# Reading an antibody interface with a cupin domain

The target is a cupin type-2 domain-containing protein from Actinomycetota.

Target sequence: MTDSGPWTVRNLREIDDAAAGHGFGEIQEARFASKELEATRTGLSLQRIKPDRSSAFAHRHREAEEIYVVLSGSGHAHLDGETIELRPLDALRVAPAVVRSFAAGPDGLELLALGAAHPGDAELIPPAG

Starting antibody Fv, numbered sequentially along each chain: VH: EVQLVESGGGLVQPGGSLRLSCAASGFTLDDYYIHWVRQAPGKGLEWVASIFQESGITSYADSVKGRFTISADTSKNTAYLQMNSLRAEDTAVYYCARREADDDLFSDLIVPFHYWGQGTLVTVSS VL: DIQMTQSPSSLSASVGDRVTITCRASQSILNLLAWYQQKPGKAPKLLIYSASILQSGVPSRFSGSRSGTDFTLTISSLQPEDFATYYCQQTIQGITFGQGTKVEIK

The two are predicted to dock like this:
Amino acid sequence: MTDSGPWTVRNLREIDDAAAGHGFGEIQEARFASKELEATRTGLSLQRIKPDRSSAFAHRHREAEEIYVVLSGSGHAHLDGETIELRPLDALRVAPAVVRSFAAGPDGLELLALGAAHPGDAELIPPAG
Amino acid sequence: EVQLVESGGGLVQPGGSLRLSCAASGFTLDDYYIHWVRQAPGKGLEWVASIFQESGITSYADSVKGRFTISADTSKNTAYLQMNSLRAEDTAVYYCARREADDDLFSDLIVPFHYWGQGTLVTVSS
Amino acid sequence: DIQMTQSPSSLSASVGDRVTITCRASQSILNLLAWYQQKPGKAPKLLIYSASILQSGVPSRFSGSRSGTDFTLTISSLQPEDFATYYCQQTIQGITFGQGTKVEIK
Repeated sequence: MTDSGPWTVRNLREIDDAAAGHGFGEIQEARFASKELEATRTGLSLQRIKPDRSSAFAHRHREAEEIYVVLSGSGHAHLDGETIELRPLDALRVAPAVVRSFAAGPDGLELLALGAAHPGDAELIPPAG
Repeated sequence: EVQLVESGGGLVQPGGSLRLSCAASGFTLDDYYIHWVRQAPGKGLEWVASIFQESGITSYADSVKGRFTISADTSKNTAYLQMNSLRAEDTAVYYCARREADDDLFSDLIVPFHYWGQGTLVTVSS
Repeated sequence: DIQMTQSPSSLSASVGDRVTITCRASQSILNLLAWYQQKPGKAPKLLIYSASILQSGVPSRFSGSRSGTDFTLTISSLQPEDFATYYCQQTIQGITFGQGTKVEIK
């Protein structure tokens, strides 16, 4: 993928669900758009935490600031031990080093995640114990 | 076709130095983590070091910190492991490896080493 | 640090046997465990990732499972080409391999 035109259009719901493909499909959906859009500078994903479930793991970044936009549903973010309630069209900026995870309410929680592209930037935070 | 080819192994005395090379083909090395994994004779696998050249990220196992340096040369599509102050316990076959990883968080964290080189033997003895 | 403990360290089996190898993590690693096969003089080959997902091209006689921090690799009917050493690996925190299980065919 070394030669892309000046634009690309894809429907995010038509991108394969990476969470299901890796054994997390009962918990969440995650559709990563960078390859489908041929994007080289911007990361974008459509993510969903299923009703009453929580992210499979927490994570943080070395470099990338991320913005999350709630598209539908309700829930909360856990950010370095703080709990933040989320509602549709809330926009949440998370600095790179902040450990983040999400939990969905009864209707699920659907988010866009956006940030500068930094391959290999993420660090998984293991569950306690 | 993705390939990794190690070279630079050999016999070296304790306290000596050696530089290993991992030549990549079929992909742009800078876009992926490249890992060194070693295996002492009759022993298991031990991760040694990793590099993600595009972001300048490196990491090392405690057993080699301060003695080994991982680097890469974009123009040659090659990673290197500079090994200094070698000890007998560093005797091993050294593999370089890469994940199948894609542009998504799950693939980067979940699918481990799909691609391996054939290894290069380092022997540290008097 | 996360320790990966494999058992047994070696076993002998006949062609057609069901073989089971266990790997235990010292703490939760979710399903983030891989299994590798290594034949003498060769690099490791990925068999299974995410505890139970078979890598493309790997025969269906290989399977993986998880119960908490206990992970199992099963070969349902051992074949002559399955003589090898098998390793587990976690990647949730750093990279740690089990010490290996040598499978010998009589």

All structures and outcomes here are computed predictions, not measurements of affinity.

## The VH loops

Would phenylalanine in place of VH Glu54, together with serine in place of VH Leu105, make the binder better?

Prediction: Probably not; it looks far worse. In the starting design, Glu54 in CDR-H2 only grazes target Pro119, while Leu105 in CDR-H3 rests against target Phe32, Phe57 and His59. The mutant cannot be placed reliably on the target, so its contacts are unknown. A small, polar serine seems a poor substitute for leucine among these rings, but the pair does not isolate either mutation. The starting design remains the running best.

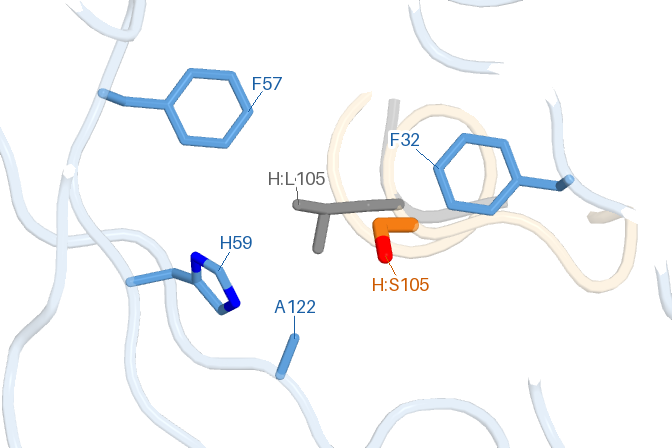
Serine in place of VH Leu105 near target Phe32, Phe57, His59 and Ala122, with the old side chain gray, the new one orange and target residues blue. These views use one predicted model apiece and draw its polar contacts as dashes; the text goes by what most predictions agree on, which may be fewer bonds.

Is predicted binding lower or higher with serine in place of VH Asp102?

Prediction: Higher. This CDR-H3 aspartate forms a salt bridge with target Lys35. Serine gives that up, and its backbone forms a hydrogen bond with the backbone of target Gly120. Because the new bond does not use the side chain, the smaller, neutral residue may help by letting the loop settle differently. This mutant becomes the running best.

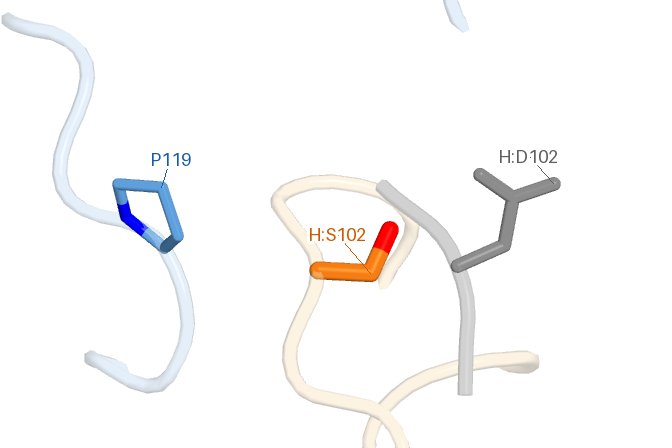
Serine in place of VH Asp102 near target Pro119, with the old binder laid onto the new pose.

Where does the mutant with arginine in place of VH Ile57 land relative to the running best?

Prediction: Above it. Ile57 in CDR-H2 lies against target Arg62. Arginine keeps that contact and adds a hydrogen bond to the backbone of target Gly120, which VH Asp108 now touches too. Bringing positive charges together would normally carry a cost, but the reach and hydrogen bonding of arginine appear to outweigh it. The mutation joins Ser102 in the running best.

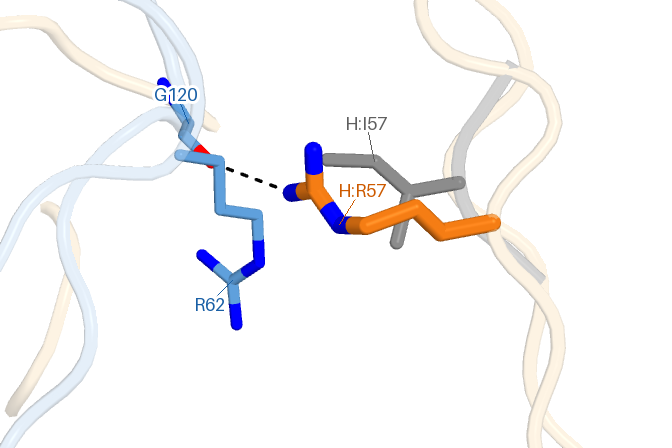
Arginine in place of VH Ile57, with target Arg62 and Gly120.

## CDR-H3 and the neighbouring VL loops

Good or bad for predicted binding: lysine in place of VH Asp108, with glycine in place of VL Leu30?

Prediction: Bad, by a large margin. Position 108 trades its contact with target Gly120 for a hydrogen bond to the backbone of target Ala122. Leu30 in CDR-L1 sits against target Phe57 and Pro127, whereas glycine, with no side chain, merely skims target His22, Gly23 and Phe24. VH Leu105 gains target Leu124, but VH Ser102 loses its backbone bond, and VH Ile110 and VL Asn31 leave target Phe24. The charge reversal, the missing hydrophobic bulk or both could be responsible. Neither mutation is kept.

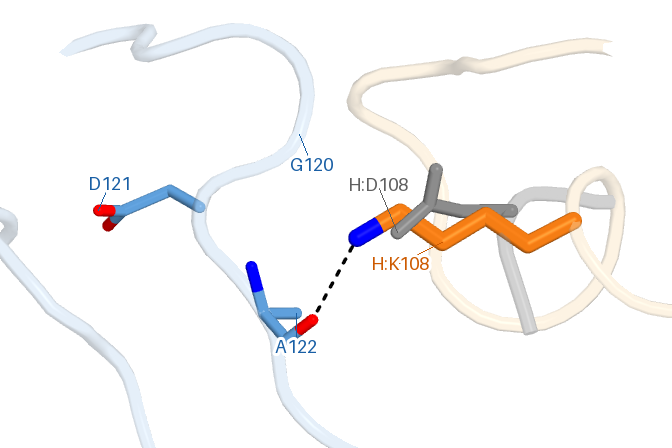
Lysine in place of VH Asp108, with target Gly120, Asp121 and Ala122.

Would serine in place of VH Asp104 make the binder better?

Prediction: Probably not; it looks worse. Either residue at this CDR-H3 position touches target Phe32, and the losses appear elsewhere. VH Ser102 drops its bond to target Gly120, VH Asp103 its bond to target Ser34, and VH Phe106 its contact with target Gln28. Aspartate may therefore help hold the loop in a shape that suits its neighbours. Asp104 stays.

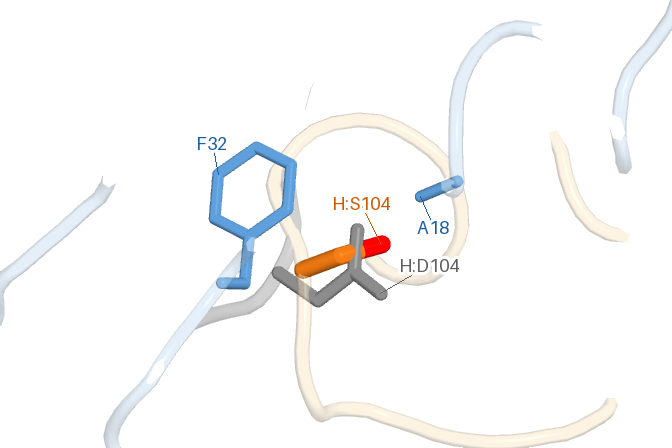
Serine in place of VH Asp104, with target Ala18 and Phe32.

Is predicted binding lower or higher with methionine in place of VH Leu105 and threonine in place of VH Asp108?

Prediction: Lower. Methionine keeps target Phe57 and His59 but exchanges Phe32 for Ala122. Threonine has no lasting contact where aspartate meets target Gly120, and VH Phe106 loses target Gln28. Branched leucine may fill this aromatic patch better than either methionine or serine, although both replacements come with a second mutation that could explain the decline. The running best is unchanged.

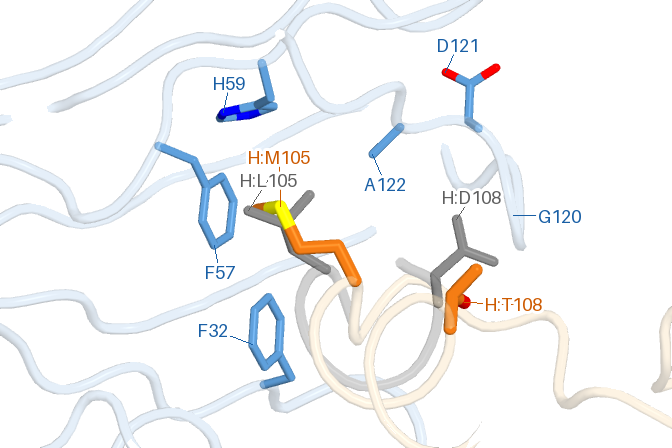
Methionine in place of VH Leu105 and threonine in place of VH Asp108, with target Phe32, Phe57, His59, Gly120, Asp121 and Ala122.

Where does the mutant with histidines in place of VL Tyr49 and VL Ile53 land relative to the running best?

Prediction: Below it. At framework position 49, tyrosine and histidine alike only brush target Gly21 and His22. Ile53 in CDR-L2 leans on target His22, while its replacement has just a faint contact with Gly21. Losing nonpolar cover for the target's histidine ring is a plausible cause, though the two mutations cannot be separated. Both are dropped.

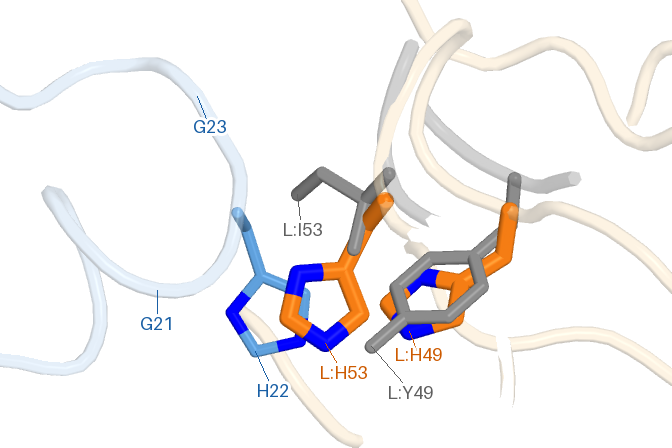
Histidines in place of VL Tyr49 and Ile53, with target Gly21, His22 and Gly23.

Good or bad for predicted binding: asparagine in place of VH Ser107?

Prediction: Neither good nor bad. In the running best, this CDR-H3 serine hardly reaches target His22. The longer asparagine forms a hydrogen bond with it, and VL Ser28 picks up target Pro127. A new hydrogen bond can simply replace one made to water, which may be why nothing is gained. Ser107 stays.

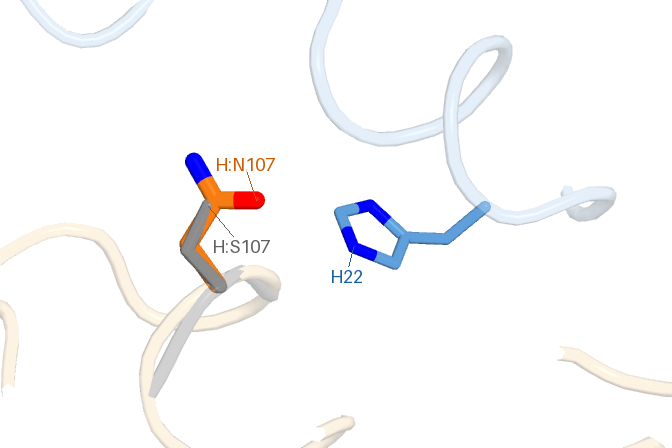
Asparagine in place of VH Ser107, with target His22.

## CDR-H2, CDR-H3 and CDR-L1

Would arginine in place of VH Glu54 make the binder better?

Prediction: Probably not; it looks unchanged. Glutamate's slight contact with target Pro119 disappears, arginine finds no stable partner, and VL Ser28 again meets target Pro127. Tolerance of a charge reversal suggests a peripheral position. It also points toward Ser105 as the trouble in the earlier Phe54 mutant, without clearing phenylalanine itself. Glu54 stays.

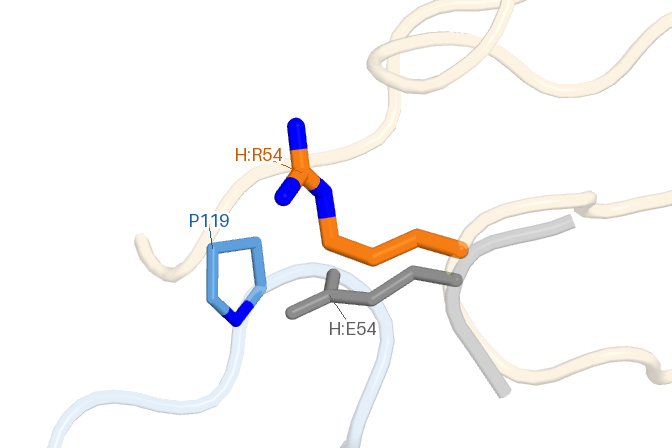
Arginine in place of VH Glu54, with target Pro119.

Is predicted binding lower or higher with serine in place of VH Asp103?

Prediction: Neither; essentially the same. The CDR-H3 aspartate forms a hydrogen bond with target Ser34, while serine only grazes target Phe32, Ala117, His118 and Pro119. VL Ser28 gains target Pro127 here as well. The bond to Ser34 seems dispensable, so serine is tolerated at 103 although it costs something next door at 104. The running best keeps Asp103.

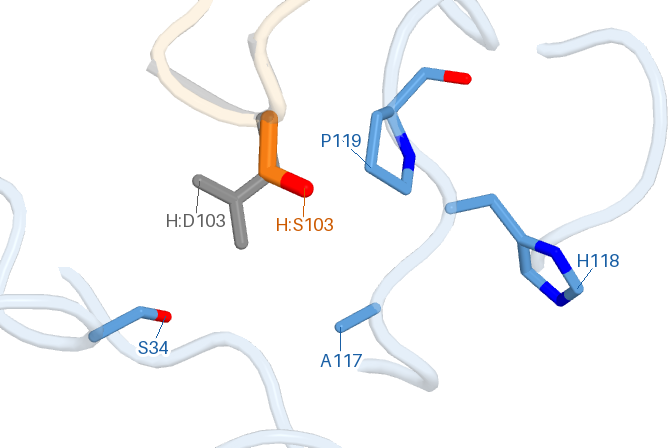
Serine in place of VH Asp103, with target Ser34, Ala117, His118 and Pro119.

Where does the mutant with leucine in place of VH Ile110 and phenylalanine in place of VL Leu32 land relative to the running best?

Prediction: Above it. Leucine in CDR-H3 keeps isoleucine's contacts with target His22 and Phe24. In CDR-L1, position 32 switches from target Phe24 to Phe57 and Leu124, a hydrophobic surface that should suit an aromatic ring. VL Ser50 moves its hydrogen bond from the backbone of target His22 to the side chain, VL Ser28 meets target Pro127, and VH Asp108 leaves target Gly120. Improved hydrophobic fit is a reasonable inference, but neither mutation can take the credit alone. Both enter the running best.

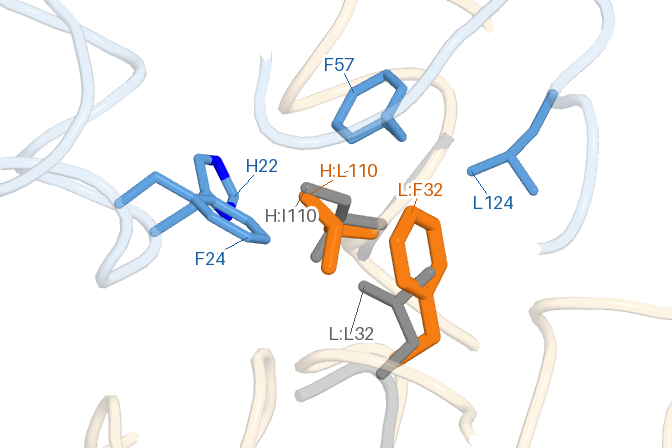
Leucine in place of VH Ile110 and phenylalanine in place of VL Leu32, with target His22, Phe24, Phe57 and Leu124.

## CDR-H2 and CDR-L3

Good or bad for predicted binding: asparagine in place of VH Ser55, with valine in place of VL Ile92?

Prediction: Bad, and markedly so. Ser55 in CDR-H2 has no consistent partner, and asparagine only skims target Arg62 and Glu63. In CDR-L3, valine keeps isoleucine's contacts with target Leu124 and Pro127 and adds Pro126. The larger changes are around them: VH Tyr33 loses its bond to the backbone of target Gly120, and VH Phe52 moves from target Pro119 to Arg62. Like charges also meet, with VH Glu54 near target Glu63 and VH Arg57 now near target Arg60 instead of Arg62. The VH side appears to slip out of position, and the pair is not kept.

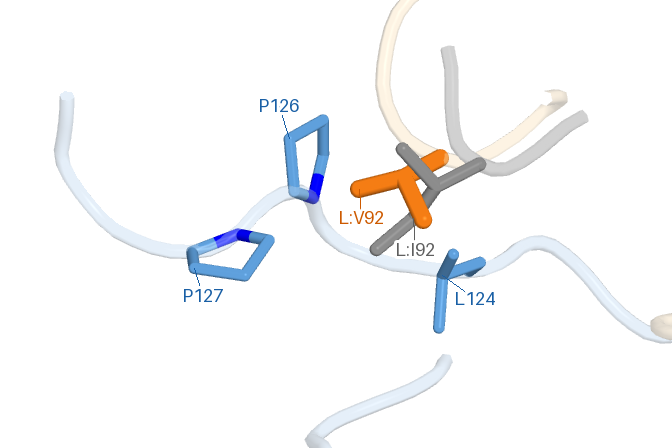
Valine in place of VL Ile92, with target Leu124, Pro126 and Pro127.

Would asparagine in place of VH Ser55, on its own, make the binder better?

Prediction: Probably not; it looks worse. Where serine has no partner, asparagine lightly touches target Arg62. VH Arg57 gains a salt bridge with target Glu123, and VH Asp108 regains target Gly120. However, VH Tyr33 and Arg57 both lose their bonds to the Gly120 backbone, and VH Phe52 leaves target Pro119. The Tyr33 and Phe52 losses occur in both Asn55 mutants, suggesting that the larger residue disturbs how these loops sit. Ser55 stays.

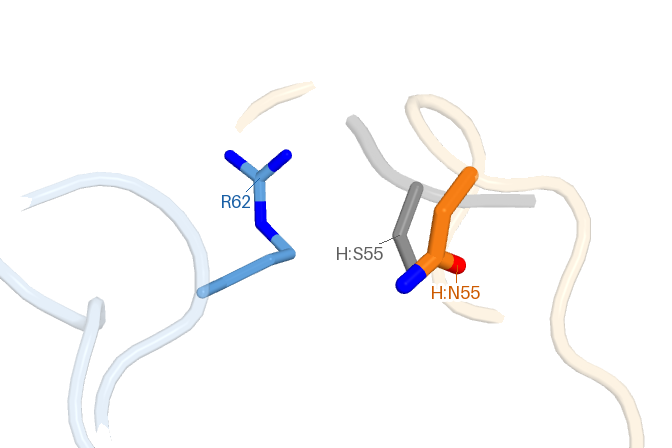
Asparagine in place of VH Ser55 near target Arg62, with the old binder laid onto the new pose.

Is predicted binding lower or higher with only valine in place of VL Ile92?

Prediction: Much lower. Valine keeps target Leu124 but exchanges Pro127 for Pro126. Across the interface, VH Arg57 and Ser102 lose their bonds to target Gly120, and VH Ala101 loses target Pro119. VH Tyr33 gains packing against Gly120, VH Asp108 bonds to its backbone and VH Leu109 reaches target Ala122, evidently without compensating. Both Val92 mutants fare far worse, although one retains Pro127, so local contacts do not fully explain the loss. Isoleucine's extra carbon may help set the binder's overall position. Ile92 stays.

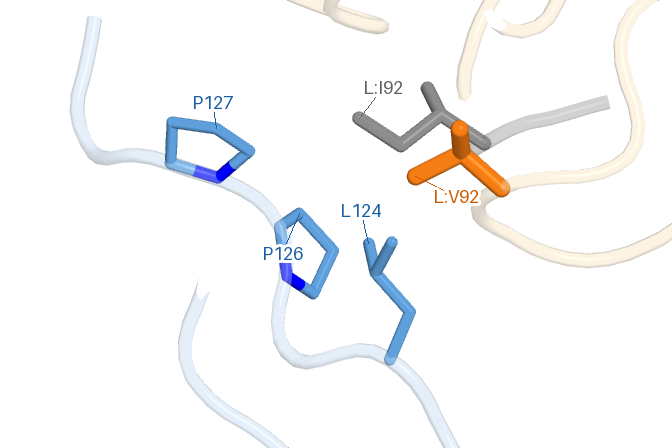
Valine alone in place of VL Ile92, with target Leu124, Pro126 and Pro127.

## What this target wants

The best design overall carries Arg57, Ser102 and Leu110 in VH and Phe32 in VL. It is predicted to be far better than the start, with a confidently modelled interface.

Its sequence: VH: EVQLVESGGGLVQPGGSLRLSCAASGFTLDDYYIHWVRQAPGKGLEWVASIFQESGRTSYADSVKGRFTISADTSKNTAYLQMNSLRAEDTAVYYCARREASDDLFSDLLVPFHYWGQGTLVTVSS VL: DIQMTQSPSSLSASVGDRVTITCRASQSILNFLAWYQQKPGKAPKLLIYSASILQSGVPSRFSGSRSGTDFTLTISSLQPEDFATYYCQQTIQGITFGQGTKVEIK

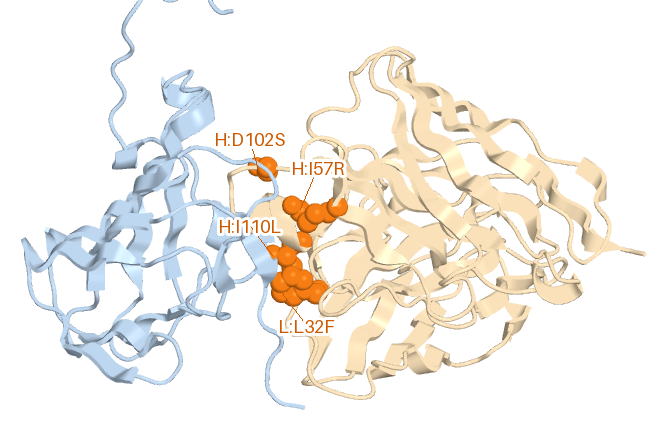
The whole final complex, with the target pale blue, the binder pale orange and side chains that differ from the start as orange spheres.

The predictions favor hydrophobic side chains across the target's aromatic surface. VH Phe106 spans a broad patch including target His22, Phe24, Phe32 and Phe57, though no mutant tests it. Beside it, VH Leu105 covers target Phe32, Phe57 and His59, and VH Leu110 covers His22 and Phe24. VH Leu109 and VL Phe32 meet target Phe57 and Leu124, while VL Leu30 and Ile92 reach target Pro127.

They also favor hydrogen bonds to the backbone of target Gly120, supplied by VH Tyr33, a long donor at VH 57 and the backbone of a small, neutral residue at VH 102. VH Phe52 and Ala101 support these against target Pro119, and VL Asn31 and Ser50 provide polar partners around target His22.

The mutations to avoid, by these predictions, are valine at VL 92, serine at VH 104 and asparagine at VH 55. Replacing VH Leu105 or Asp108, or VL Leu30, Tyr49 or Ile53, also looks risky, but that evidence comes only from pairs. VH 54, 103 and 107 each tolerate a substitution without gain. An added salt bridge or hydrogen bond is no guarantee of improvement, especially if it comes at the expense of the hold on target Pro119 and Gly120.